# Shaping a nanobody against a DsrE family protein

The target was a DsrE family protein from the PVC group: MKVAIIVISDPQSGGDEAEGRAINALVLAHECKEGGDEVALIFKGAGTRWPERLSRLDHRASALYNSVRDTVRGASRTCAKNFGAAESAVAAGVPLIADTPLAGTEGVLGLRPYLADDWKLVVF

The starting nanobody, numbered sequentially along its chain, was: QVQLQESGGGLVQAGGSLRLSCAASGSISSFDAVGWYRQAPGKQREFVAISTDEEEVAAGSVKGRFTISRDNAKNTVYLQMNSLEPEDTAVYYCNVKLRIDNYWGQGTQVTVSA

Co-folded model of the target and the binder:
Amino acid sequence: MKVAIIVISDPQSGGDEAEGRAINALVLAHECKEGGDEVALIFKGAGTRWPERLSRLDHRASALYNSVRDTVRGASRTCAKNFGAAESAVAAGVPLIADTPLAGTEGVLGLRPYLADDWKLVVF
Amino acid sequence: QVQLQESGGGLVQAGGSLRLSCAASGSISSFDAVGWYRQAPGKQREFVAISTDEEEVAAGSVKGRFTISRDNAKNTVYLQMNSLEPEDTAVYYCNVKLRIDNYWGQGTQVTVSA
Repeated sequence: MKVAIIVISDPQSGGDEAEGRAINALVLAHECKEGGDEVALIFKGAGTRWPERLSRLDHRASALYNSVRDTVRGASRTCAKNFGAAESAVAAGVPLIADTPLAGTEGVLGLRPYLADDWKLVVF
Repeated sequence: QVQLQESGGGLVQAGGSLRLSCAASGSISSFDAVGWYRQAPGKQREFVAISTDEEEVAAGSVKGRFTISRDNAKNTVYLQMNSLEPEDTAVYYCNVKLRIDNYWGQGTQVTVSA
């Protein structure tokens, strides 16, 4: 199975609900990786703030994140810049992706290629 | 399909240096990201370094000691490892991200003796 897991929830304003969404995204990535699936973990929107949070050693999900760190595709470039997360995502070793041109932006990480290649998409 | 072949691993004493190479079958200038990960026995595969067109980043645990680079003309990615410590002992894997695809090499062993 091929699965793209997109994290949009906001660690800055979303409190426990956003954290719960991010943790469940990481759990799904772990389940699918252990099941032998192809996994792409993607940060878009306010979710581009997560790489820095999850890289902190004292974050409750840090160990879970590290277990699926090799599934990370990247963070959407324009999203990361708009949410003030570009520097922090890069410092956490998450590439900024701009493979999809969008007028008036520096480009975004596109999801349509995953849909076109029959990936299952799950948004958190 | 991208084929990746790592080389340059081996045994080195603590404080020593090694340079790993990863030869790619495609043009590395077209890749979204190239990187290095490592896996020690009984541990999960962990991030070491990544290079894009704009940035090179190393993990905090190796920052200042390890440097990723690439030679586009040779389609080769490098990891320069300085001030090696026994904790750096692992199998090192080359990784390529290209569009929706994620490619891995077979790995090269690095062993750092005290």

All structures and changes in binding described here were predicted, not measured.

## CDR1 and CDR2 around target Arg73 and Pro95

Per the model, Asp32Val + Ile50Pro probably lowered affinity sharply relative to the starting design, which served as the reference. Binder Asp32 had formed a salt bridge with target Arg73, and binder Ile50 had rested against target Gly93 and Pro95. The variant could not be placed reliably, so the lost charge and a proline-distorted backbone were only possible explanations.

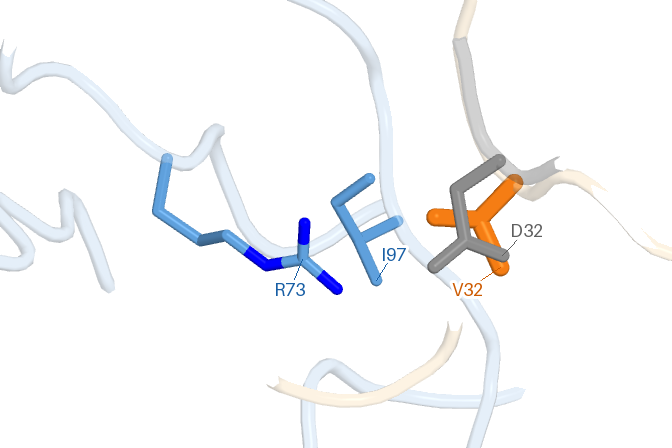
Asp32Val is shown with target Arg73 and Ile97, the old side chain in gray, the new one in orange and target residues in blue. These views use one predicted model apiece and draw its polar contacts as dashes; the text counts only contacts that most of the models share.

Ala33Val + Glu54Trp rendered the binder less potent in the prediction. Valine kept alanine's contact with target Pro95, while tryptophan lay against target Arg77 without glutamate's salt bridge. Binder Arg45 also lost its salt bridge to target Asp70, and binder Lys97 its hydrogen bond to target Val72. Added bulk apparently did not repay these polar losses.

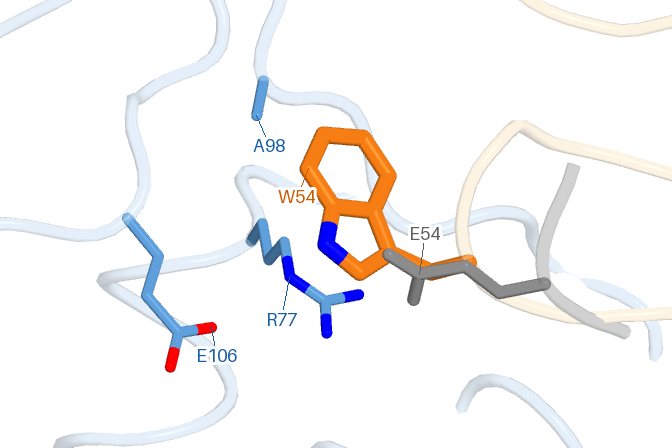
Glu54Trp is shown with target Arg77, Ala98 and Glu106.

## Anchoring side chains across the CDRs

When Lys97Val + Ile100Leu was introduced, the modelled complex was far weaker. Binder Lys97 had hydrogen-bonded to the backbone of target Val72, which a valine side chain cannot do. Binder Ile100 had nestled among target Pro113, Tyr114, Asp117 and Trp119. No dependable structure emerged to show which change mattered.

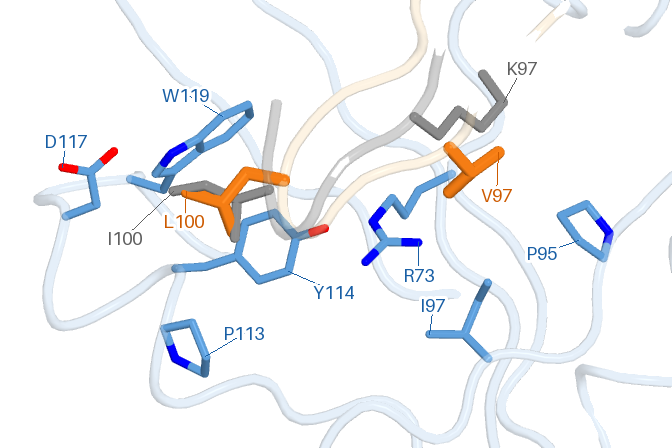
Lys97Val + Ile100Leu is shown with target Arg73, Pro95, Pro113, Tyr114 and Trp119.

According to the model, Ile50Pro + Val57Ile probably cut affinity severely. The original pair had covered target Val90, Gly93 and Pro95, but the variant's binding position was uncertain. Proline, which lacks a backbone NH, may have disturbed the strand leading into CDR2, although it was not tested alone.

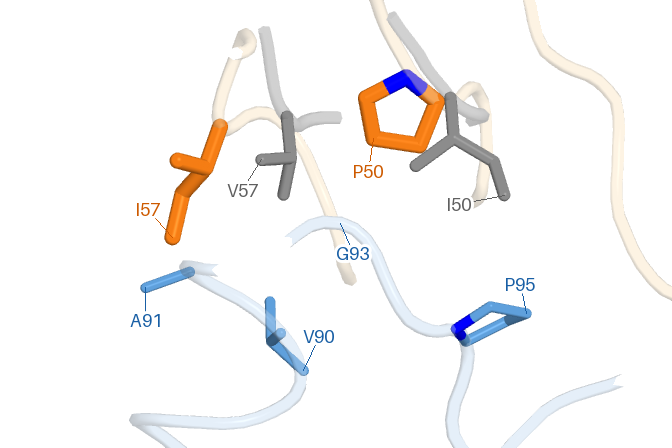
Ile50Pro + Val57Ile is laid onto the reference's pose beside target Val90, Ala91, Gly93 and Pro95.

Asp32Glu + Ile100Gly made the binder much less potent, as computed, and left its placement unresolved. Glutamate preserved the charge that had paired with target Arg73 but lengthened its reach. Glycine removed the side chain that had met target Pro113, Tyr114 and Trp119, plausibly sacrificing hydrophobic contact.

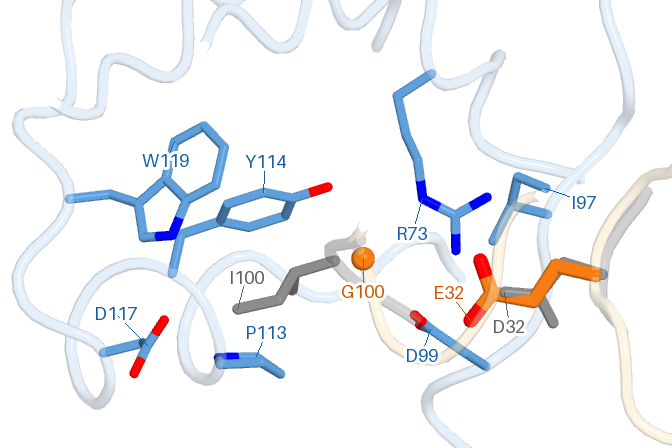
Asp32Glu + Ile100Gly is overlaid on the reference's pose near target Arg73, Pro113, Tyr114 and Trp119.

With Ile50Ser + Ile100Trp, the predicted complex was again far weaker. No trustworthy arrangement was found. Serine may have been too small and polar to cover target Gly93 and Pro95, or tryptophan too large for the patch around target Tyr114. The starting design remained the reference.

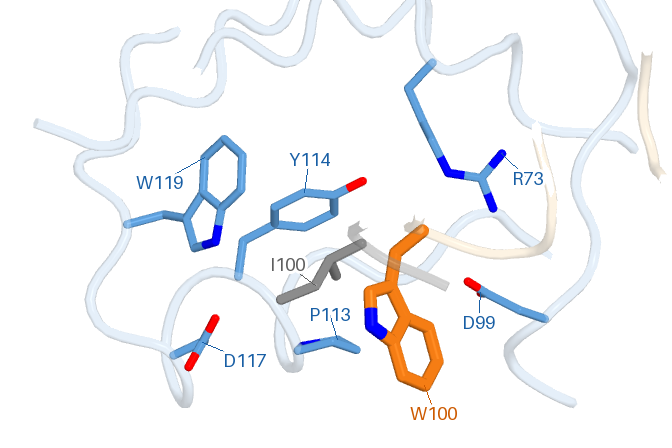
Ile100Trp is shown with target Pro113, Tyr114, Asp117 and Trp119.

## CDR3 beside target Glu38 and Asp117

Per the model, Leu98Lys + Asp101Arg probably boosted affinity, and the variant became the reference. Neither original residue had touched the target consistently. The new lysine only grazed target Arg73, whereas the arginine formed salt bridges with target Glu38 and Asp117 and leaned on target Trp119, despite the nearby positive charge of target Lys2. Swapping an acid for a base seemed to suit this acidic patch, although the two mutations were not separated.

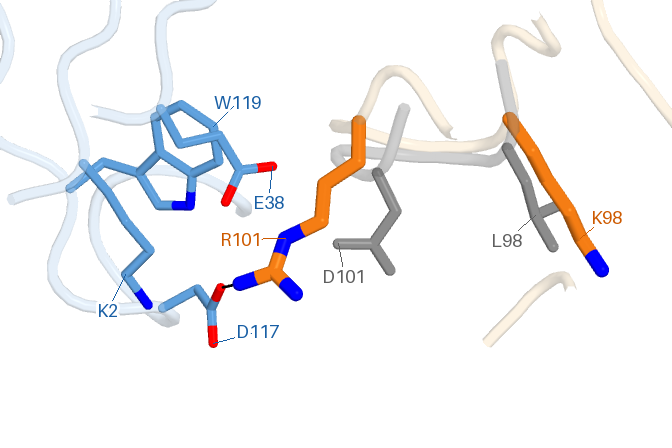
Leu98Lys + Asp101Arg is shown with target Lys2, Glu38, Asp117 and Trp119.

Ile50Val + Arg101Leu left the binder's predicted potency about the same and was not kept. Valine still reached target Gly93, while leucine gave up arginine's salt bridges and merely brushed target Arg73. Relief from repulsion by target Lys2 may have compensated, as might shifts elsewhere, including a new hydrogen bond from binder Lys97 to the backbone of target Asp70. The contacts did not fully explain the tie.

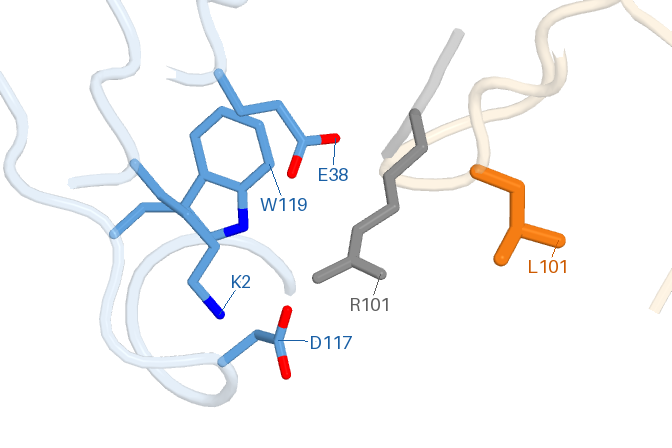
Arg101Leu is shown with target Lys2, Glu38, Asp117 and Trp119.

When Glu54Pro + Arg101His was introduced, the computed complex was weaker, so the reference stood. Proline lost glutamate's contacts with target Arg77 and Val90. Histidine, shorter than arginine and mostly neutral, offered only a hydrogen bond to target Glu38. Losing charge pairing at either site could have contributed.

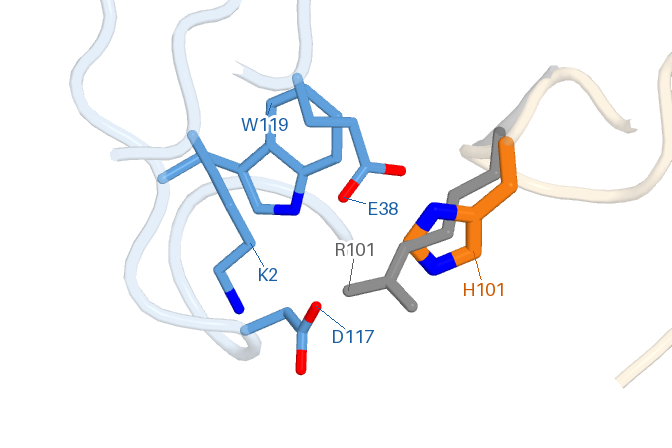
Arg101His is shown with target Lys2, Glu38, Asp117 and Trp119.

## The CDR2 edge near target Val90

The model indicated that Glu55Gly + Ala58Tyr probably raised affinity, and both mutations entered the reference. Binder Glu55 had lain against target Val90, but glycine made no lasting contact, and neither residue at position 58 did. The contacts therefore did not account for the gain; an effect on loop shape was one possibility.

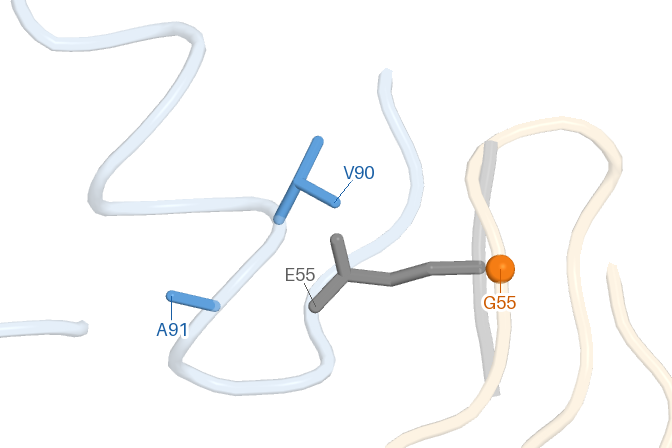
Glu55Gly is shown with target Val90 and Ala91.

## CDR3 from target Arg73 to Trp119

Arg99Gly rendered the binder more potent in the model and was carried forward. Position 99 hydrogen-bonded to target Arg73 through its backbone, so the bond survived removal of the side chain. Glycine may have allowed a backbone shape that other residues adopt less easily, while also removing a positive charge near the target's arginine.

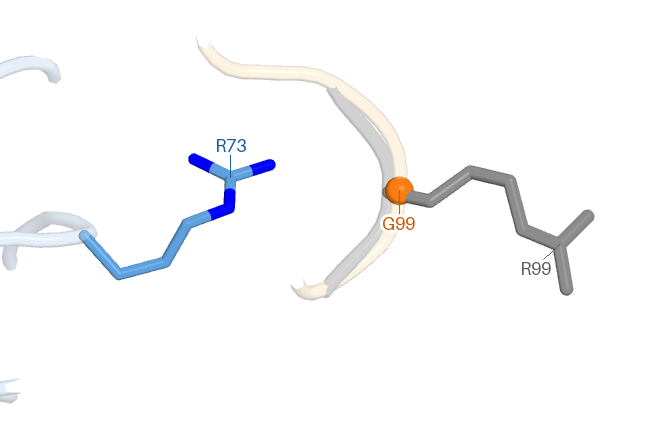
Arg99Gly is shown with target Arg73.

With Gly99Ser + Arg101Thr, the predicted complex was far weaker than this new reference. Serine retained the backbone bond to target Arg73. Threonine hydrogen-bonded to target Glu38 and touched target Trp119 but could not replace the salt bridges, and binder Lys97 lost contact with target Arg73. Reduced loop freedom, lost charge or both may have been responsible.

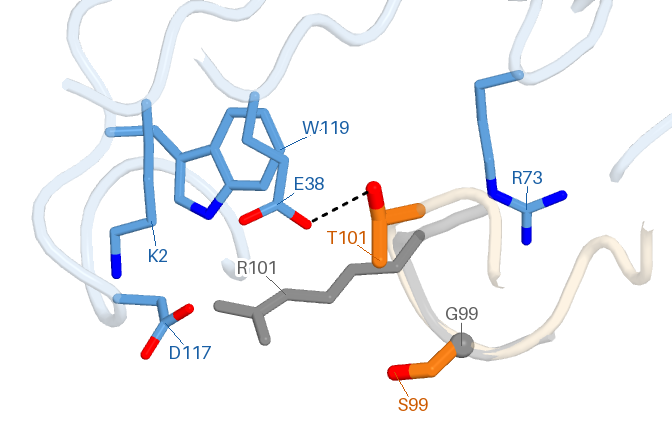
Gly99Ser + Arg101Thr is shown with target Lys2, Glu38, Arg73, Asp117 and Trp119.

Per the model, Arg101Asn probably lowered affinity. Asparagine found no stable partner where arginine had paired with target Glu38 and Asp117, and binder Ile100 lost its backbone bond to target Tyr114. This single mutation supported keeping arginine, though the earlier leucine variant suggested that its salt bridges were not indispensable in every setting.

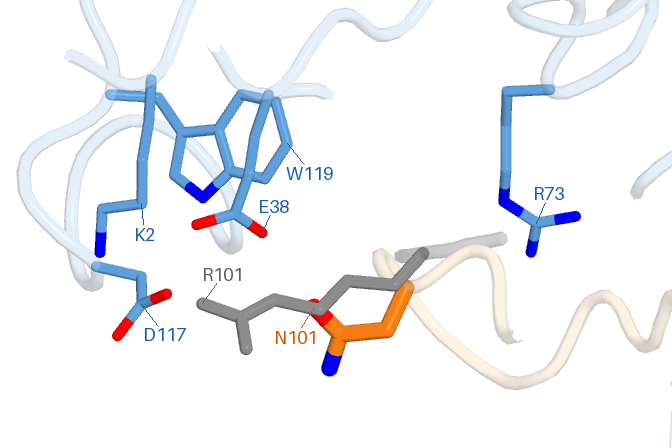
Arg101Asn is shown with target Lys2, Glu38, Arg73, Asp117 and Trp119.

Gly99Pro was predicted to make the binder far less potent. The backbone hydrogen bond to target Arg73 disappeared, leaving only glancing contact with target Arg73 and Asp99. Proline's rigid ring and missing NH were likely a poor match for a position that engaged the target through its main chain.

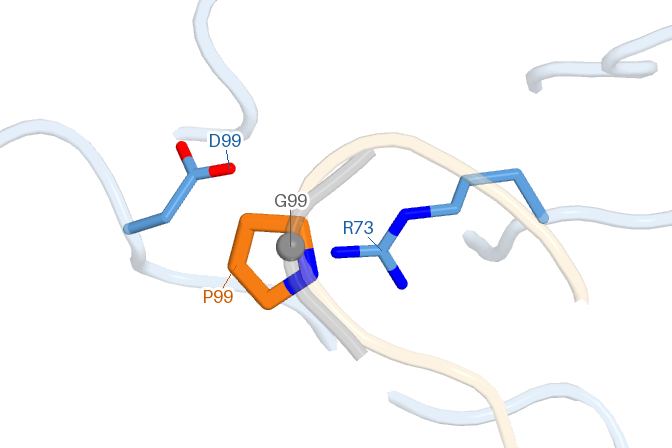
Gly99Pro is shown with target Arg73 and Asp99.

When Ile50Phe + Gly99Ala was introduced, the modelled complex was much weaker, and the reference again stayed. Phenylalanine still met target Gly93, but neighboring contacts were rearranged, with binder Thr52 leaving target Pro95. Alanine lost the backbone bond to target Arg73. Either the bulkier ring or the added methyl group might have upset the fit.

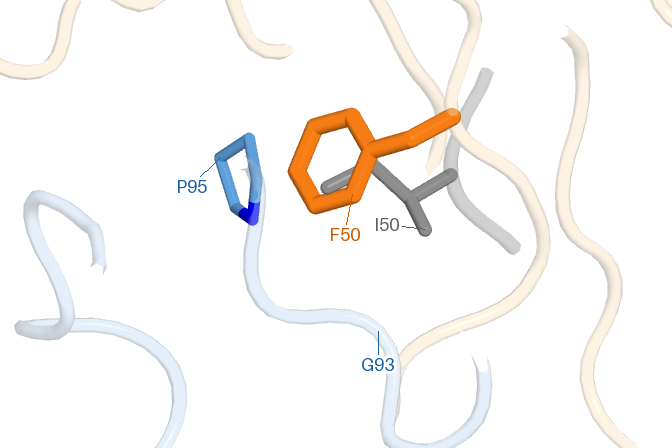
Ile50Phe is shown with target Gly93 and Pro95.

By the model's estimate, Ile100Leu probably left affinity about unchanged, and it was not adopted. Leucine kept the contacts with target Pro113, Tyr114 and Trp119, including the backbone bond, and also reached target Asp117. This tolerance pointed to Lys97Val as the likelier problem in Lys97Val + Ile100Leu, although that trial had a different background.

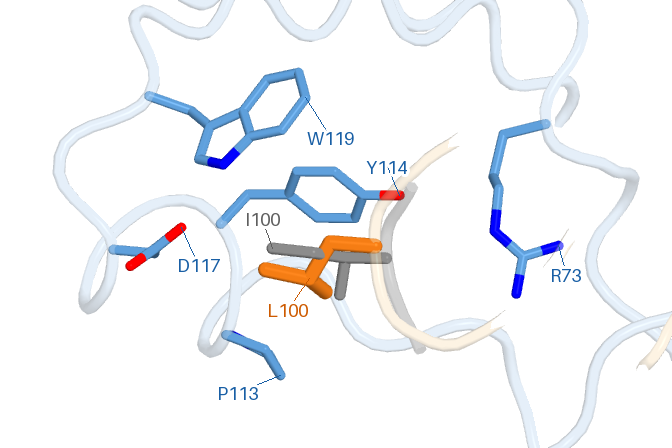
Ile100Leu is shown with target Arg73, Pro113, Tyr114, Asp117 and Trp119.

## The whole interface

The best design carried Glu55Gly + Ala58Tyr + Leu98Lys + Arg99Gly + Asp101Arg. Its interface was modelled with confidence, and its predicted binding was far better than that of the starting nanobody.

Its sequence was: QVQLQESGGGLVQAGGSLRLSCAASGSISSFDAVGWYRQAPGKQREFVAISTDEGEVYAGSVKGRFTISRDNAKNTVYLQMNSLEPEDTAVYYCNVKKGIRNYWGQGTQVTVSA

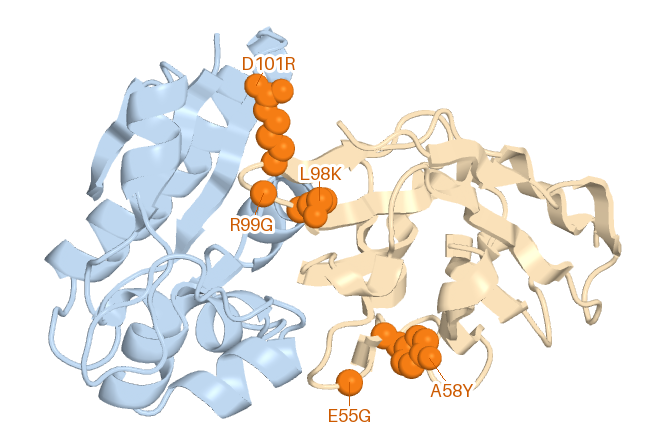
The final complex is shown with the target in pale blue, the binder in pale orange and the mutated side chains as orange spheres.

In the binder's CDR3, the predictions favored Lys97 bonding to the backbone of target Val72, glycine at 99 beside target Arg73, and isoleucine or leucine at 100 against target Pro113, Tyr114 and Trp119. At 101, a long, positive arginine suited target Glu38 and Asp117, although leucine tied when paired with Ile50Val. Binder Lys98, Gly55 and Tyr58 arrived in favorable pairs, with their individual value unresolved.

Elsewhere, the favored designs kept acidic binder residues at 32 and 54 opposite target Arg73 and Arg77, and a branched aliphatic side chain at 50 against target Gly93. Framework residues Tyr37, Arg45 and Trp104 of the binder surrounded target Asp70 and were never varied.

The predictions most directly disfavored proline at binder position 99 and asparagine at 101. Paired mutations also cautioned against serine or alanine at 99, histidine or threonine at 101, glycine or tryptophan at 100, proline, serine or phenylalanine at 50, and removing the charges at 32, 54 or 97.